Substitutions in an antibody Fv against a fatty acid kinase subunit A-like domain

The target was a fatty acid kinase subunit A-like middle domain-containing protein from unclassified Candidatus Omnitrophota, and the sequence may represent only one domain of it. The site was a largely helical surface, bordered by strands and loops, that mixed hydrophobic and charged side chains. Every structure and binding outcome here was computed rather than measured.

Target sequence: MITKYALEFILHSKDSSPEIIKNSLAEFGNGLVVSLDSTQKENCNYRVSMITEDPTLVFDLCSQLGRIRSVKVQEAVV

Starting Fv: VH: QVQLQQSGPELVRPGVSVKISCKGSGYTFTNSYMHWVKQSHAKSLEWIGVFLIRFDLINYNQKFKGRATMTVDKSSSTAYMELARLTSEDSAIYYCARFERRFGSPPRFDYWGQGTSVTVSS VL: DIVLTQSPASLAVSLGQRATISCRASESVQLSWLIFMNWFQQKPGQPPKLLISAASRLASGVPARFIGSGSGTDFSLNIHPVEEDDTAMYFCQQSIFAPATFGGGTKLEIK

Folding the sequences together gives this model.
Amino acid sequence: MITKYALEFILHSKDSSPEIIKNSLAEFGNGLVVSLDSTQKENCNYRVSMITEDPTLVFDLCSQLGRIRSVKVQEAVV
Amino acid sequence: QVQLQQSGPELVRPGVSVKISCKGSGYTFTNSYMHWVKQSHAKSLEWIGVFLIRFDLINYNQKFKGRATMTVDKSSSTAYMELARLTSEDSAIYYCARFERRFGSPPRFDYWGQGTSVTVSS
Amino acid sequence: DIVLTQSPASLAVSLGQRATISCRASESVQLSWLIFMNWFQQKPGQPPKLLISAASRLASGVPARFIGSGSGTDFSLNIHPVEEDDTAMYFCQQSIFAPATFGGGTKLEIK
């Protein structure tokens, strides 16, 4: 049985874009959604959600793109 | 069989630049992140930056931004790090390193070059 | 930047006994239940080698006598039983936020 995780977080990055984030994360899961966080004043906060088998790989990559905040990780059992 | 082969020792005078090479073999070069790390005479380790080769994205440690320049030659599977305006504080061993990136695979492997000694003489 | 403070700076341990190295981070290196603290071993004349990732996960080929633990800001590496081959420098390293930073190192000697 392979455990999957529902992952949601905010990525603060001044040097990124939704396209860069999407292209970077596409191979690590399903249901990837990246949008600007409309609850923030600055346009460098991205809300990211996805289903992944390995949240650590996702966060390891994202730490190179910016700072990670507001993390929610829930086990998604089939 | 992953190997990272770095260029040889450098002895230079203050104020010049040095460019260190790191040739990767035994893996798909563009599917990796290449890190550069400085180890000073006090044994302390400092991260210089990372080149996300597939995405052509570079993240520098602010301490080195403007002095360090990281580049890659994808056709020869070689990464480069150039450090400008050298002082005696830059005398150190410089490593290239990559972490293996693969889906669902903890714990991780790491692979390091043998290190390049840079000595800045006064 | 996240400062990692290792202690002790050096440690001499008898063969077969326990060595304990601690690492304290200036801010949390944990996101939810995920921990971004690693341990490296560096033998003389060699580059560092990964021992432990995610605070407690053994890297490939690392013996089970290396035991990592901790959470939040406080971490430790235990080596039990200590063997002659363990003479090295040991570094903790965080990978939660750039720049990645390392502890100051701990020299382990077998007395």

Antibody residues carry H: (heavy) or L: (light) and are numbered sequentially along each chain; unprefixed residues belong to the target. In the starting model, the heavy chain lay against Asn23, Ser24, Phe28, Leu61 and Gln64, and the light chain covered Tyr5, Pro55, Phe59, Ile68, Val71 and Val73. Each mutant was made from, and compared with, the parent sequence, meaning the best design up to that point.

1. Predicted affinity for the target after H:G104V was reduced. H:Gly104, in CDR-H3, had only grazed Asp54, and the mutant could not be placed confidently on the target. Glycine allows backbone conformations that a branched valine resists, so the loop may have needed that freedom.

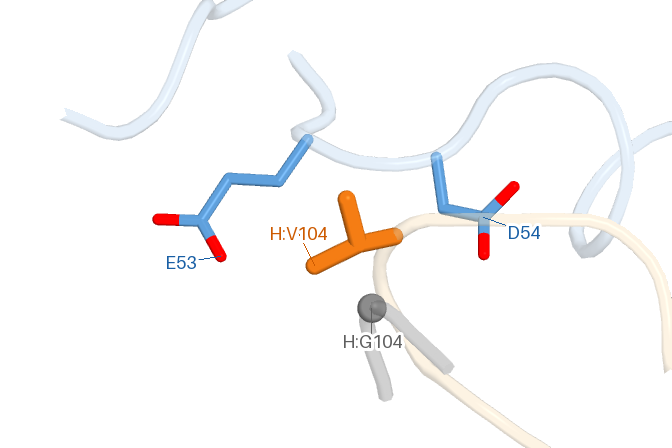
H:G104V near Glu53 and Asp54, with the old side chain in gray, the new one in orange and target residues in blue. Dashes in these pictures mark polar contacts in a single prediction; a bond that most other predictions lack is treated as absent in the text.

2. According to the structural model, H:V50L decreased binding. H:Val50, in CDR-H2, had packed against Gln64, whereas the leucine mutant had no reliable pose. Both residues are hydrophobic, which suggested that the trouble lay in leucine's extra length or different branching.

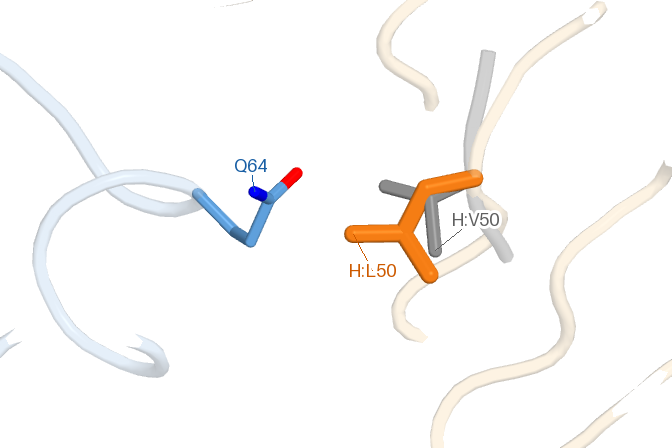
H:V50L beside Gln64.

3. Binding-wise, the L:F36I mutant was predicted to be impaired. L:Phe36, in CDR-L1, had rested on Phe59, and no dependable complex emerged with isoleucine. The shorter aliphatic side chain probably could not replace the broad contact between two aromatic rings.

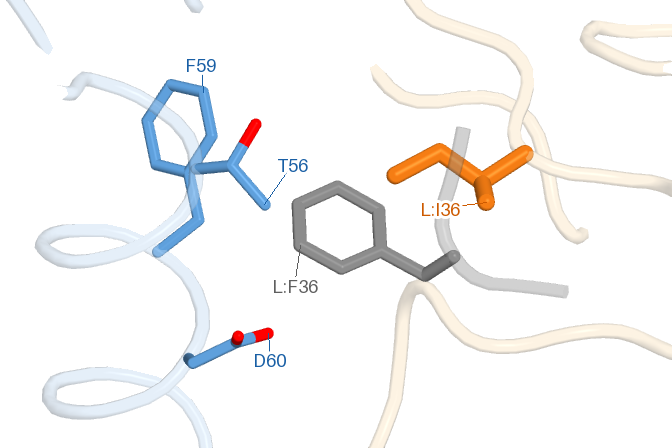
L:F36I with Thr56, Phe59 and Asp60.

4. Computed affinity after L:S32D was lower. L:Ser32, in CDR-L1, had brushed Val71, and the mutant's position on the target was uncertain. A carboxylate is costly to strip of water and may have been poorly suited to this nonpolar edge of the site.

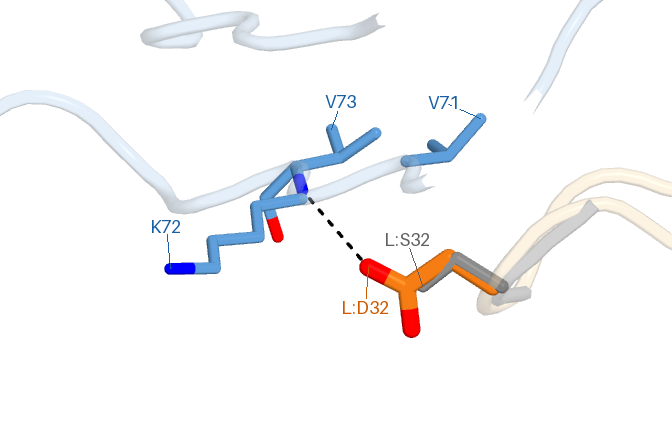
L:S32D near Val71, Lys72 and Val73.

5. In the model, L:S32N weakened binding. The serine's light touch on Val71 again gave way to an uncertain pose. Asparagine resembles aspartate but is neutral, so charge alone was an unlikely explanation; the position seemed to disfavor a larger polar side chain.

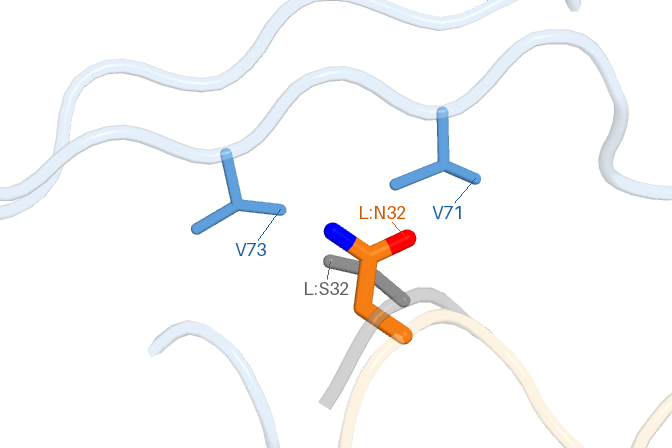
L:S32N near Val71 and Val73.

6. In terms of predicted binding, the L:L34F mutant was improved. L:Leu34, in CDR-L1, had packed against Pro55 and Phe59. Phenylalanine kept both contacts and also reached Val73, so the larger ring apparently covered this hydrophobic patch more fully. The mutant became the parent sequence.

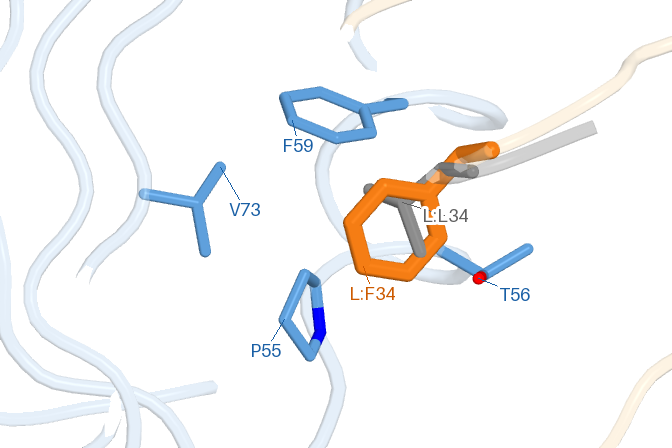
L:L34F with Pro55, Thr56, Phe59 and Val73.

7. Modelled affinity after H:F103L was essentially unchanged. H:Phe103, in CDR-H3, had lain against Glu53 and Asp54, while leucine retained only Glu53. The ring seemed to contribute little beside these acidic residues. The parent sequence was kept.

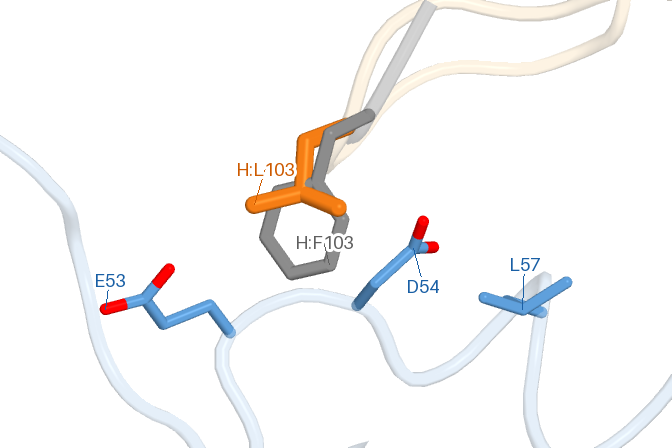
H:F103L with Glu53, Asp54 and Leu57.

8. According to the prediction, L:F97R greatly decreased binding. L:Phe97, in CDR-L3, had packed on Arg67 and Ile68, and the mutant yielded no trustworthy pose. An aromatic ring can lie favorably along an arginine side chain; the substitution removed that surface and probably brought two positive charges together.

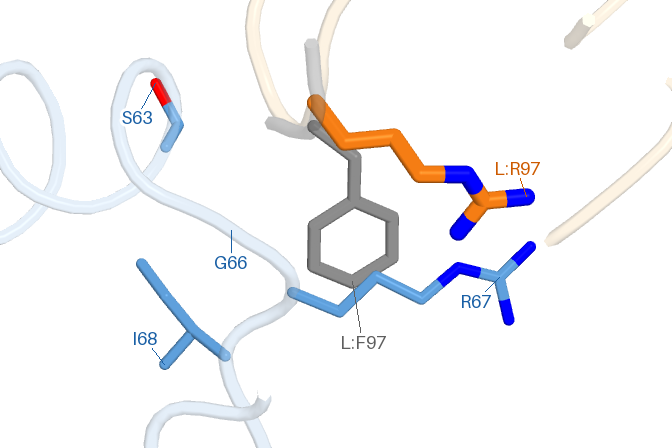
L:F97R with Ser63, Gly66, Arg67 and Ile68.

9. Binding-wise, the H:Y33W mutant was predicted to be much improved. H:Tyr33, in CDR-H1, had contacted Leu61, and tryptophan spanned both Asp60 and Leu61. The wider indole presumably buried more of the helix face. The substitution joined L:L34F in the parent sequence.

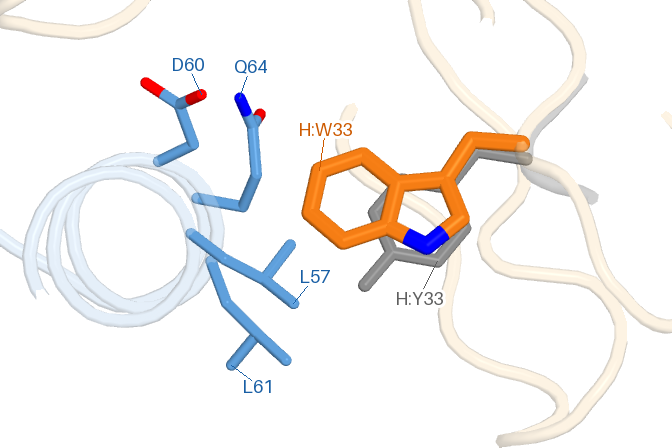
H:Y33W with Leu57, Asp60, Leu61 and Gln64.

10. Predicted affinity after H:L52V/L:I96A/L:F97S was sharply reduced. In CDR-H2, H:Leu52 had grazed Leu61 and Gln64, and valine grazed only Leu61. In CDR-L3, L:Ala96 remained marginally in touch with Ser63, as the isoleucine had been, while L:Ser97 scarcely reached Arg67, where phenylalanine had packed. Loss of that ring was a plausible cause, consistent with mutant 8, but the three substitutions were not separated.

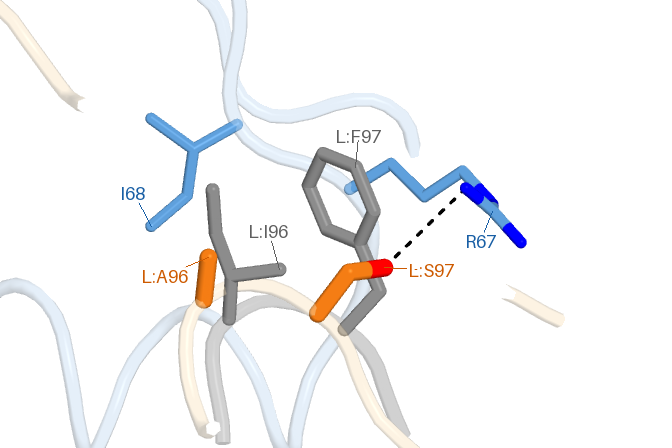
L:I96A/L:F97S with Arg67 and Ile68.

11. The structural model indicated that L:I96V increased binding. Isoleucine and valine both made only glancing contact with Ser63, so the local contacts did not explain the gain. Elsewhere, H:Leu57 came to pack on Ile20 and H:Asn59 lost its hydrogen bond to the Gln64 backbone, hinting at a small shift of the whole Fv. The substitution was carried forward.

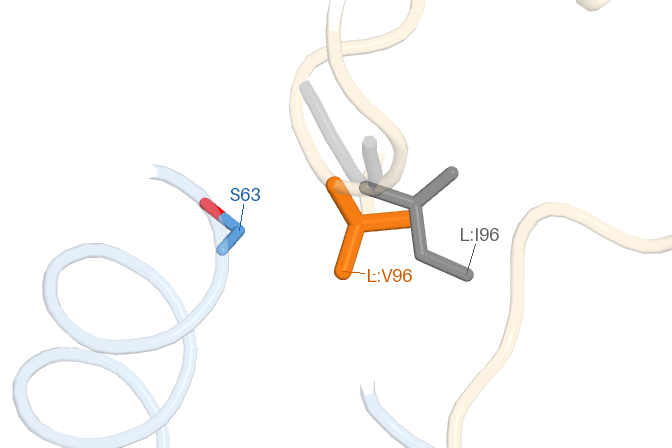
L:I96V beside Ser63.

12. As for computed binding, the H:V50H/H:S105V/L:S95T mutant was severely impaired. Beforehand, H:Val50 had packed on Gln64, H:Ser105 in CDR-H3 had skimmed Asp54, and L:Ser95 in CDR-L3 had skimmed Asp60 and Ser63. The mutant had no credible pose. Crowding by H:His50 would agree with mutant 2, although no single substitution could be blamed.

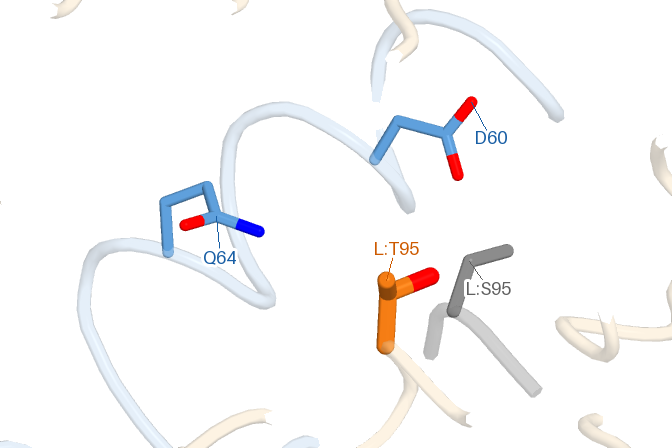
L:S95T, one of the three substitutions, with Asp60 and Gln64.

13. Expected affinity after L:L31G was far lower. L:Leu31, in CDR-L1, had nestled among Phe59, Ile68 and Val71, and with glycine the complex could not be modelled confidently. Removing the side chain probably left this hydrophobic cluster uncovered and may also have loosened the loop.

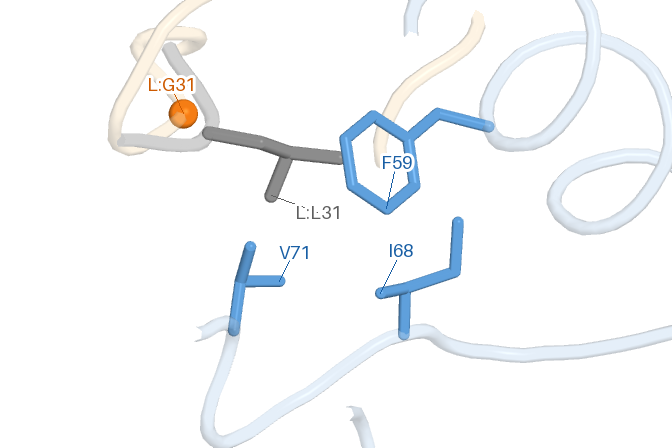
L:L31G with Phe59, Ile68 and Val71.

14. According to the model, H:R101H/H:F103L/L:S32A increased binding. H:Arg101, in CDR-H3, had packed on Leu57 and formed a salt bridge with Asp60. Histidine gave up the bridge, packed against Phe28, Leu57 and Leu61, and hydrogen-bonded to the Leu57 backbone. H:Leu103 lay on Phe28 instead of Glu53 and Asp54, and L:Ala32 packed on Val73, where serine had only brushed Val71 and Val73. Elsewhere, H:Trp33 gained contact with Gln64, H:Phe99 with Asp60 and H:Pro107 with Thr56, while H:Gly104 lost a backbone hydrogen bond to Asp54. CDR-H3 appeared to have settled onto more hydrophobic surface. H:F103L alone had been neutral in an earlier parent sequence, and the other two were never tested singly, so the credit belonged to the set. All three were carried forward.

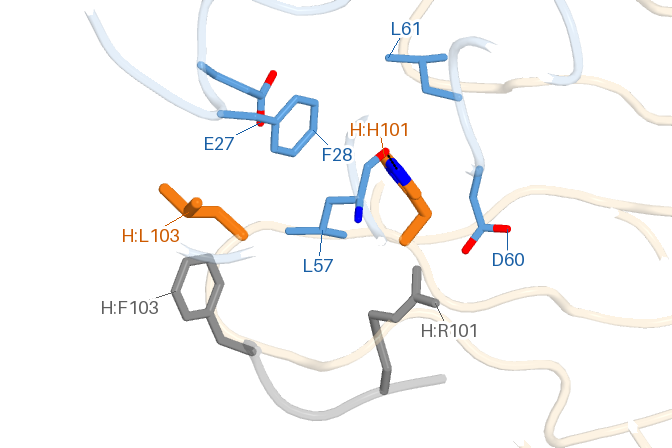
H:R101H/H:F103L with Glu27, Phe28, Leu57, Asp60 and Leu61, the old binder laid onto the new pose.

15. Binding-wise, the L:L31P mutant was predicted to be strongly impaired. Leucine had still been contacting Phe59, Ile68 and Val71, and proline gave no convincing pose. Proline stiffens the backbone and glycine relaxes it, yet both fared badly, which pointed to the missing leucine side chain as the shared cause.

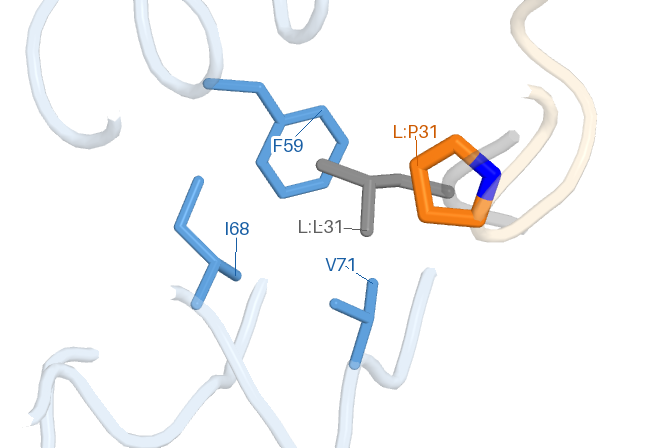
L:L31P with Phe59, Ile68 and Val71.

16. Predicted affinity after L:S95T was about the same. L:Ser95 had lightly touched Ser63 and Gln64, and threonine added only a faint contact with Asp60. The extra methyl group seemed to be tolerated, which made the two heavy-chain substitutions the likelier culprits in mutant 12. The parent sequence was kept.

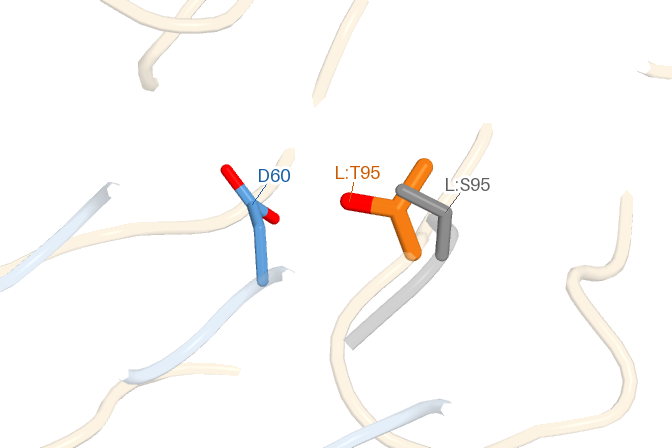
L:S95T beside Asp60.

The best design overall was mutant 14, which carried H:Y33W/H:R101H/H:F103L/L:S32A/L:L34F/L:I96V. Its modelled interface was confident, and it was predicted to bind far better than the starting Fv.

Final Fv: VH: QVQLQQSGPELVRPGVSVKISCKGSGYTFTNSWMHWVKQSHAKSLEWIGVFLIRFDLINYNQKFKGRATMTVDKSSSTAYMELARLTSEDSAIYYCARFEHRLGSPPRFDYWGQGTSVTVSS VL: DIVLTQSPASLAVSLGQRATISCRASESVQLAWFIFMNWFQQKPGQPPKLLISAASRLASGVPARFIGSGSGTDFSLNIHPVEEDDTAMYFCQQSVFAPATFGGGTKLEIK

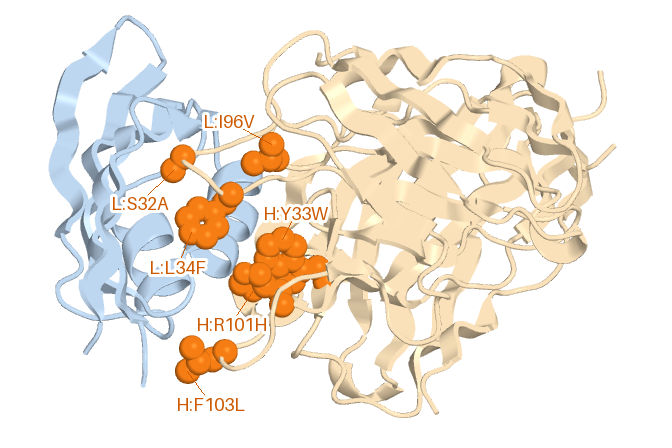
The whole final complex, with the target in pale blue, the binder in pale orange and side chains that differ from the start as orange spheres.

The predictions favored hydrophobic cover over two neighboring parts of this target. On the light-chain side, they favored a leucine at L:31 reaching into Phe59, Ile68 and Val71, and aromatic rings at L:34 near Pro55, at L:36 on Phe59 and at L:97 against Arg67. Small side chains suited L:32, and valine was preferred to isoleucine at L:96, for reasons that remained unclear.

On the heavy-chain side, they favored tryptophan at H:33 across Asp60, Leu61 and Gln64, a compact valine at H:50, and glycine over valine at H:104. H:His101 and H:Leu103, adopted together with L:Ala32, covered the patch formed by Phe28, Leu57 and Leu61. The final model also held salt bridges from H:Arg54 to Glu27 and from L:Glu27 to Arg67, along with packing by H:Phe55 and L:Trp33, but none of these positions was varied.

The predictions disfavored glycine or proline at L:31, larger polar residues at L:32, losing the ring at L:36 or L:97, a positive charge facing Arg67, and added bulk at H:50.